A minibinder on the helical face of a pentatricopeptide repeat protein

The binder covers a largely helical surface of a pentatricopeptide repeat-containing protein from the IRL clade of legumes, where nonpolar side chains lie among scattered charged and polar ones. No experimental measurements enter here, so all structures and binding effects are computational predictions.

Target sequence: MSFLRYVVSVSISNSTSCSHSLQHFNDDVVDVVSLFNRMLRNKPTPPAIEFGKILGSLVKDKLYSIVVSLSHQMELTRVTPDFVTYNTLMNSLCHLGHITFSFSILEKILKRGYRPNAITLTTIIKGLCLKGHLHQALQFHDNVLAHRY

Starting binder, 94 residues: DEDEDDEYDEYYERYREEYEDDEDSENDREEREGHRDIFRLLREIFRIMLSGGEDSPEAKEKLKEKKKEVEERLEKTDNPAVAKLYKDILEILQ

The two are predicted to dock like this:
């Protein structure tokens, strides 16, 4: 499944779930999502740290699919995620079991000139281990050490 | 450099600082030591998991010992970035 089709699938699910699964969230979560979407339309665009704070609070509450959906909305509105937002997205994708998409985000990090750090690399290793891909996790770990990451 | 507004805010601010040149600070020193420990621990864990599989009683006992070691290190660190790395290892070990 391609990354684009996955992101569309999660976004469609969240759109359908917005009316249904938000019945299971408190009003603070609904307000946070609404705030994020308003911020995407503000002119000028708020600083990247403000988006990161919201995404971080959603990760703390284990709302990983919402993080993926909101990150997709950033791309649709041409608000470029920063390095921390990419790491947060990677972590969310790993928890959702979608490690292949986390590798696609790693490619974006590299193309934008960021250097992956220990947290970035440990997130990938964790995702591989959670999927039971221990041999691949060891290969990734050794490859990272051989290339100074 | 840490304001305690939110654990995630400290985590976020730590990430942003990594784009700057290396600074001689106690946090930077602790982070470098923590990074080295993380990769050593991961190598040891992989050695245990791959040598006989997780299901052997010997491997399970060794992994329990590693889990306790990581939990002790997590309890002792005040650096949020290092704590995140230890928490990731604990998720691998569960």
């Amino acid at each position: 499944m391609s990354f684009l089709r996955y992101v569309v699938s999660v976004s469609i699910s969240n759109s359908t779930s917005c009316s249904h699964s938000l019945q299971h969230f408190n009003d603070d979560v609904v307000d946070v999502v609404s705030l994020f979407n308003r911020m995407l339309r503000n002119k000028p665009t708020p600083p990247a740290i403000e988006f990161g704070k919201i995404l971080g609070s959603l990760v703390k509450d284990k709302l990983y699919s919402i993080v993926v959906s909101l990150s997709h909305q950033m791309e649709l509105t041409r608000v470029t995620p920063d390095f921390v937002t990419y790491n947060t997205l990677m972590n969310s994708l790993c928890h959702l079991g979608h490690i292949t998409f986390s590798f696609s985000i790693l490619e974006k990090i590299l193309k934008r000139g960021y250097r992956p750090n220990a947290i970035t690399l440990t997130t990938i290793i964790k995702g591989l281990c959670l999927k039971g891909h221990l041999h691949q996790a060891l290969q990734f770990h050794d490859n990272v050490l051989a290339h100074r990451y | 450099d840490e304001d305690e507004d939110d654990e995630y805010d400290e985590y976020y601010e730590r990430y942003r600082e990594e784009y700057e040149d290396d600074e001689d600070s106690e946090n930077d020193r602790e982070e470098r030591e923590g990074h080295r420990d993380i990769f050593r621990l991961l190598r040891e864990i992989f050695r245990i998991m791959l040598s006989g599989g997780e299901d052997s009683p010997e491997a399970k006992e060794k992994l329990k010992e590693k889990k306790k070691e990581v939990e002790e290190r997590l309890e002792k660190t005040d650096n949020p970035a290092v704590a995140k790395l230890y928490k990731d290892i604990l998720e691998i070990l569960q």

The binder's helix 1 lays tyrosines across the target's Ile49, Phe83, Val84 and Ile119. Helix 2 runs along target residues Ile125, Leu134, Leu138 and His141, and helix 4 meets Thr122 and Lys126. Each variant carries swaps in the binder and is compared with the reference, the best design so far.

The L85Q variant is predicted to bind worse than the starting design. Leu85, on helix 4, rests against the target's Ala118, Ile119 and Thr122, whereas glutamine yields no reliable model of the complex. An amide is probably a poor match for this mostly nonpolar patch.

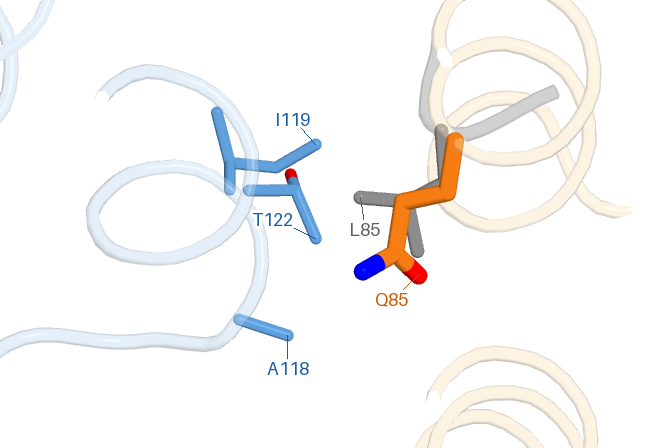
L85Q beside target Ala118, Ile119 and Thr122, with the old side chain gray, the new one orange and target residues blue. In every panel, a dashed line is a polar contact in that particular model; the discussion ignores those that don't recur across predictions.

Predicted affinity after Y15N stands above that of the reference. Tyr15, on helix 1, lies against the target's Phe83, Val84 and Asn117; asparagine holds no persistent contact, while binder Arg36 newly reaches target Tyr149. The contacts do not readily explain the gain, though losing the bulky ring may let the binder settle better. This variant becomes the reference.

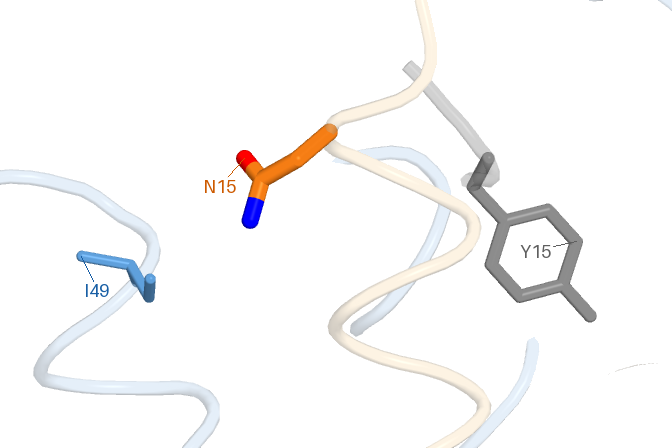
Y15N near target Ile49, with the old binder laid onto the new pose.

Introduced together, D3E and D88G are a setback for predicted binding. Loop residue 3 only grazes the target's Lys60 before the swap and has no stable contact afterwards. Asp88, on helix 4, touches target Thr122 and forms a salt bridge with Lys126, whereas glycine merely brushes Ile125 and Cys129, and the pose shifts. The lost bridge and glycine's weak helix propensity are plausible causes, but neither swap is tested alone.

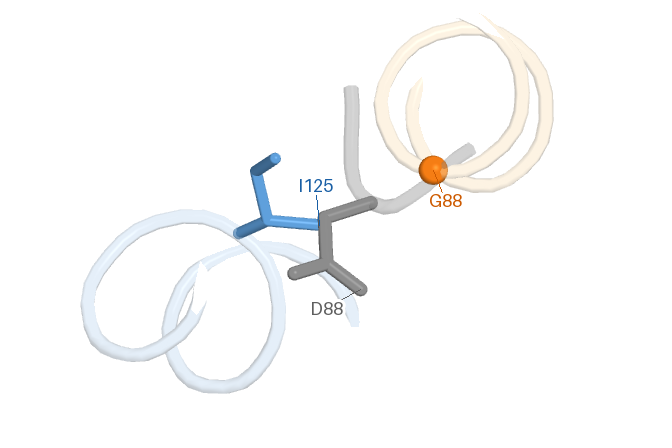
D88G near target Ile125, with the old binder laid onto the new pose.

The computed verdict on L50H with L85K is greatly reduced binding. Leu50, on helix 2, covers the target's Leu134, His135 and Leu138, and Leu85 covers the Ala118 patch. With histidine and lysine there, no dependable pose emerges. Both swaps put polar groups on largely nonpolar surface, so either could be responsible.

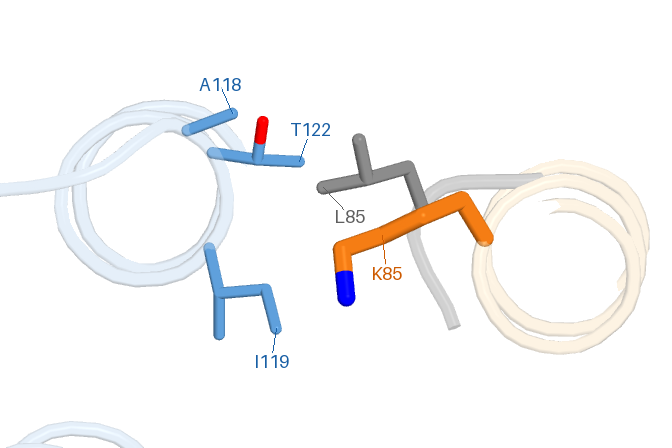
L85K at target Ala118, Ile119 and Thr122, with the variant laid onto the earlier design's pose.

L85Q, now in the Asn15 background, is predicted to bind far worse than the reference. Leucine's packing against target Ala118, Ile119 and Thr122 again gives way to an uncertain pose, which suggests that this spot needs a hydrophobic side chain in either background.

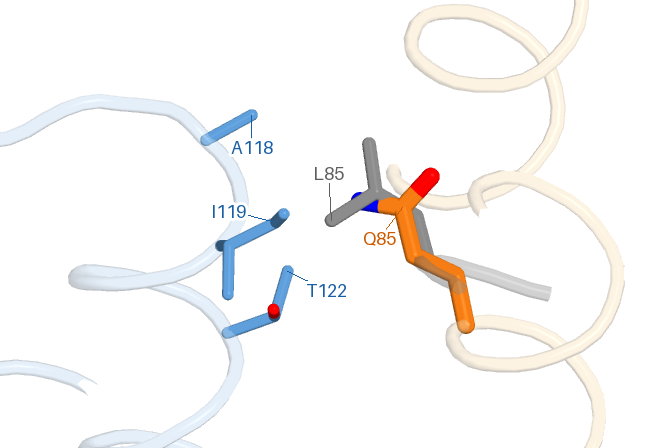
L85Q beside target Ala118, Ile119 and Thr122.

Modelled affinity after Y11Q is about level with that of the reference. Tyr11, on helix 1, touches the target's Ile119 in the starting design but has no lasting contact in the reference, and glutamine has none either. The pose shifts, and binder Phe39 replaces Arg36 against target Tyr149. The swap is not kept.

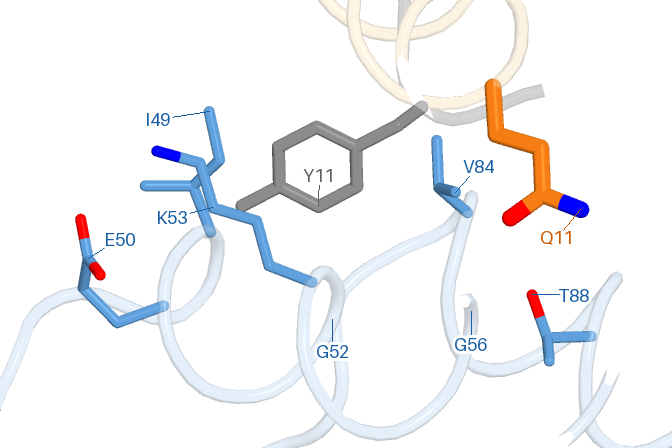
Y11Q with target residues including Ile49, Gly52, Lys53 and Val84.

D22E is an essentially neutral change for predicted binding. Neither acid at this loop position engages the target consistently, and the charge is preserved. The pose moves and binder Arg36 leaves target Tyr149, apparently at little cost. The reference stays.

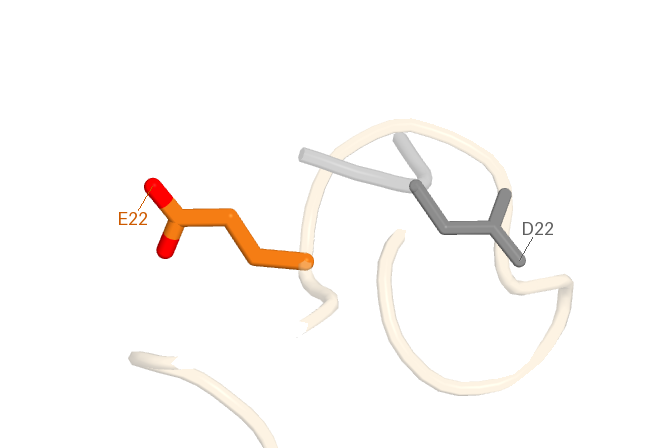
D22E, with the old binder laid onto the new pose and no target residue close enough to draw.

For L42H with L85N, the prediction is sharply reduced binding. Leu42, on helix 2, sits against the target's Ile125 and His141, and Leu85 against Ala118, Ile119 and Thr122; the variant cannot be placed with confidence. Asparagine fits the pattern of polar residues faring poorly at 85, so the separate cost of His42 is unknown.

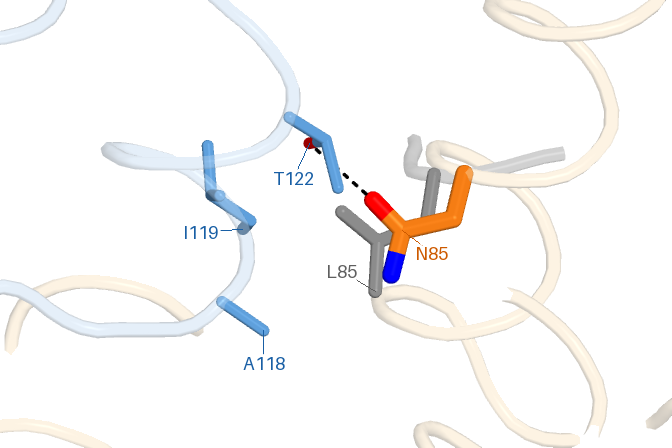
L85N beside target Ala118, Ile119 and Thr122.

The variant with E54Y and I92L is predicted to bind far worse. In a loop, Glu54 skims the target's Leu134, while tyrosine leans on His135. On helix 4, Ile92 contacts target Lys126 and Cys129, while leucine trades Lys126 for Leu128. The pose shifts, and binder Phe39 loses target Ala118 and its backbone hydrogen bond to His141. The new contacts evidently do not compensate, though the loss cannot be assigned to one swap.

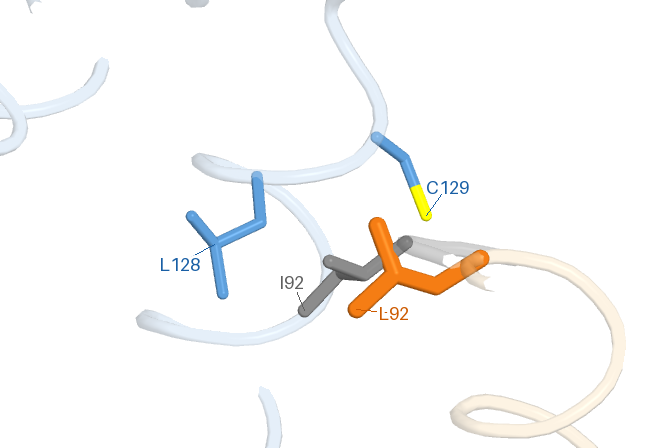
I92L with target Leu128 and Cys129, the old binder laid onto the new pose.

Computed affinity after I92F falls below that of the reference. Phenylalanine keeps the target's Cys129 and reaches Leu128 and Leu134, but gives up Lys126, and the binder adopts a different pose. The ring may be too large for the space isoleucine fills.

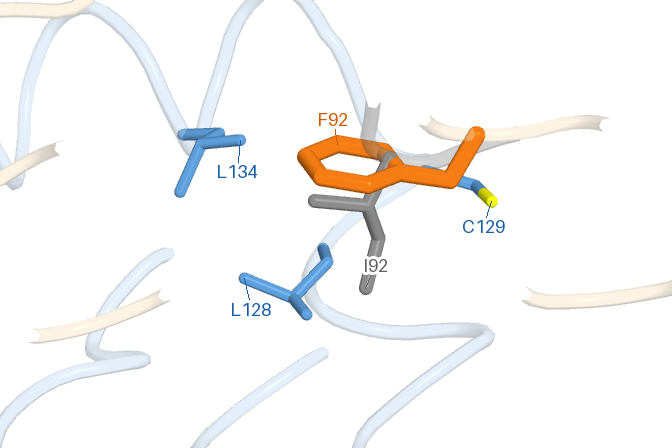
I92F with target Leu128, Cys129 and Leu134, the old binder laid onto the new pose.

Together, Y11H and I92V set predicted binding back. Position 11 stays free of steady contacts, valine retains isoleucine's target partners Lys126 and Cys129, and binder Arg36 loses target Tyr149. These contacts explain little. Valine may fill the site less completely, but histidine could also contribute.

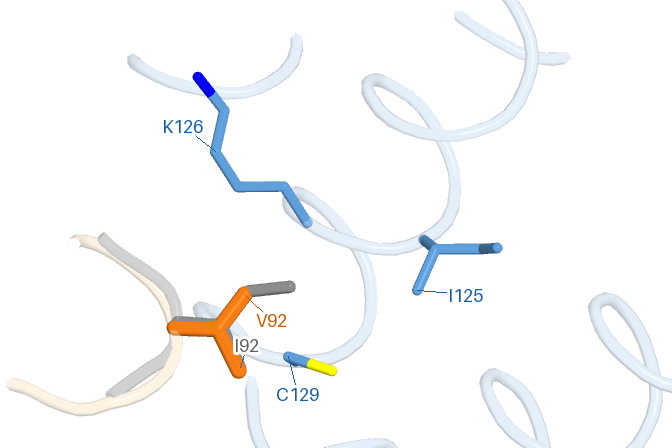
I92V with target Ile125, Lys126 and Cys129.

The modelled verdict on Y19F with L85Q is much weaker binding. Tyr19, on helix 1, makes only glancing contact with the target's Tyr114, while Leu85 occupies its usual patch, and the variant has no trustworthy pose. L85Q alone gives a similar result, so we learn little about removing the hydroxyl at 19.

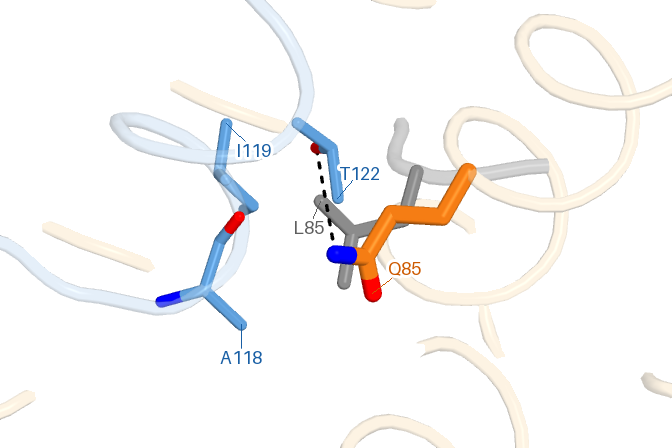
L85Q against target Ala118, Ile119 and Thr122.

The variant with R14A and F39R is predicted to bind better. Arg14, on helix 1, has no stable partner, and alanine just brushes the target's Asn117. On helix 2, Phe39 touches target Ala118, Ile125, His141 and Leu145; arginine keeps Leu145 and the hydrogen bond from its own backbone to His141. As the pose shifts, binder Asn15 gains a hydrogen bond to target Asn87, while Arg43 and Phe46 stop packing against target His141. Arginine may suit this site because its aliphatic stem can pack while its charge stays solvated, but the swaps are not separated. Both enter the reference.

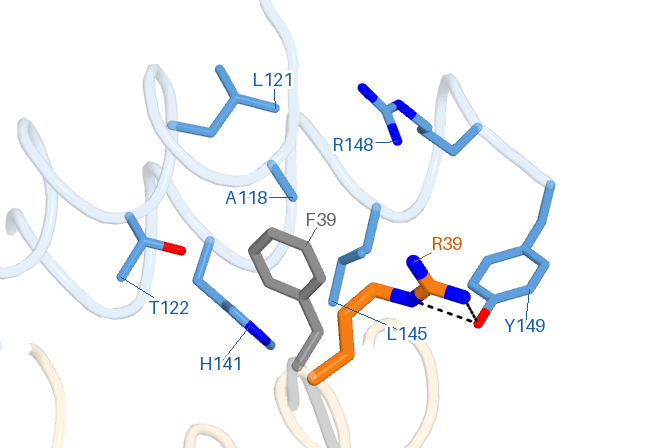
F39R with target residues including Ala118, His141, Leu145 and Tyr149.

Predicted affinity after R43D and E91L lies far below that of the reference. Arg43, on helix 2, forms a salt bridge with the target's Asp142. Glu91, on helix 4, forms one with target Lys126 and hydrogen bonds to His95. The variant gives no credible pose, probably because aspartate faces a like charge and leucine can make neither polar interaction, although their shares are unknown.

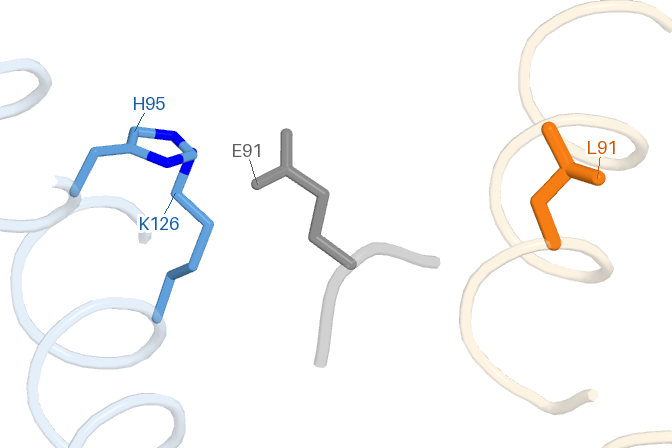
E91L at target His95 and Lys126, with the variant laid onto the earlier design's pose.

Introduced together on helix 2, I38V and F46I are a large improvement for predicted binding. Ile38 hardly meets the target's Thr122, and valine has no steady contact. Isoleucine at 46 keeps phenylalanine's target partners Cys129, Ala137 and Leu138 but releases Ile125. Binder Arg43 regains target His141, and Arg47 now rests on Leu138. Smaller side chains may let the helix seat more closely, though neither swap can be credited alone. Both are kept.

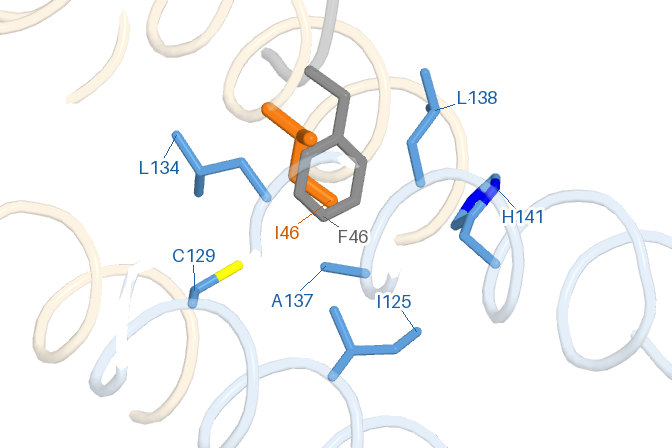
F46I with target Ile125, Cys129, Leu134, Ala137, Leu138 and His141.

The best design overall carries R14A, Y15N, I38V, F39R and F46I. It has a confidently modelled interface and is predicted to bind far better than the start.

Its sequence: DEDEDDEYDEYYEANREEYEDDEDSENDREEREGHRDVRRLLREIIRIMLSGGEDSPEAKEKLKEKKKEVEERLEKTDNPAVAKLYKDILEILQ

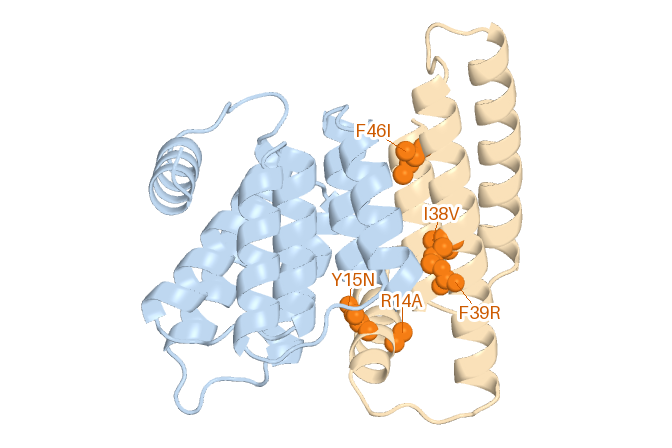
The final complex, with the target pale blue, the binder pale orange and the changed side chains as orange spheres.

The predictions favor a binder with aliphatic side chains along helices 2 and 4. The clearest case is Leu85 on the target's Ala118, Ile119 and Thr122. Ile92 suits target Lys126 and Cys129, and binder Leu42, Ile46, Met49 and Leu50 cover the stretch from target Ile125 to His141. Around these, the models favor complementary charge, with binder Asp88 and Glu91 at target Lys126, Arg43 at Asp142, and Arg39 lying along Leu145 and Tyr149, though the evidence comes from paired swaps. On helix 1, Tyr8 and Tyr12 retain contact, and asparagine is preferred to tyrosine at 15, ending up hydrogen bonded to target Asn117. The predictions argue against polar residues at 85 and a bulky ring at 92 and, less directly, against polar replacements at 42 and 50 or breaking the salt bridges.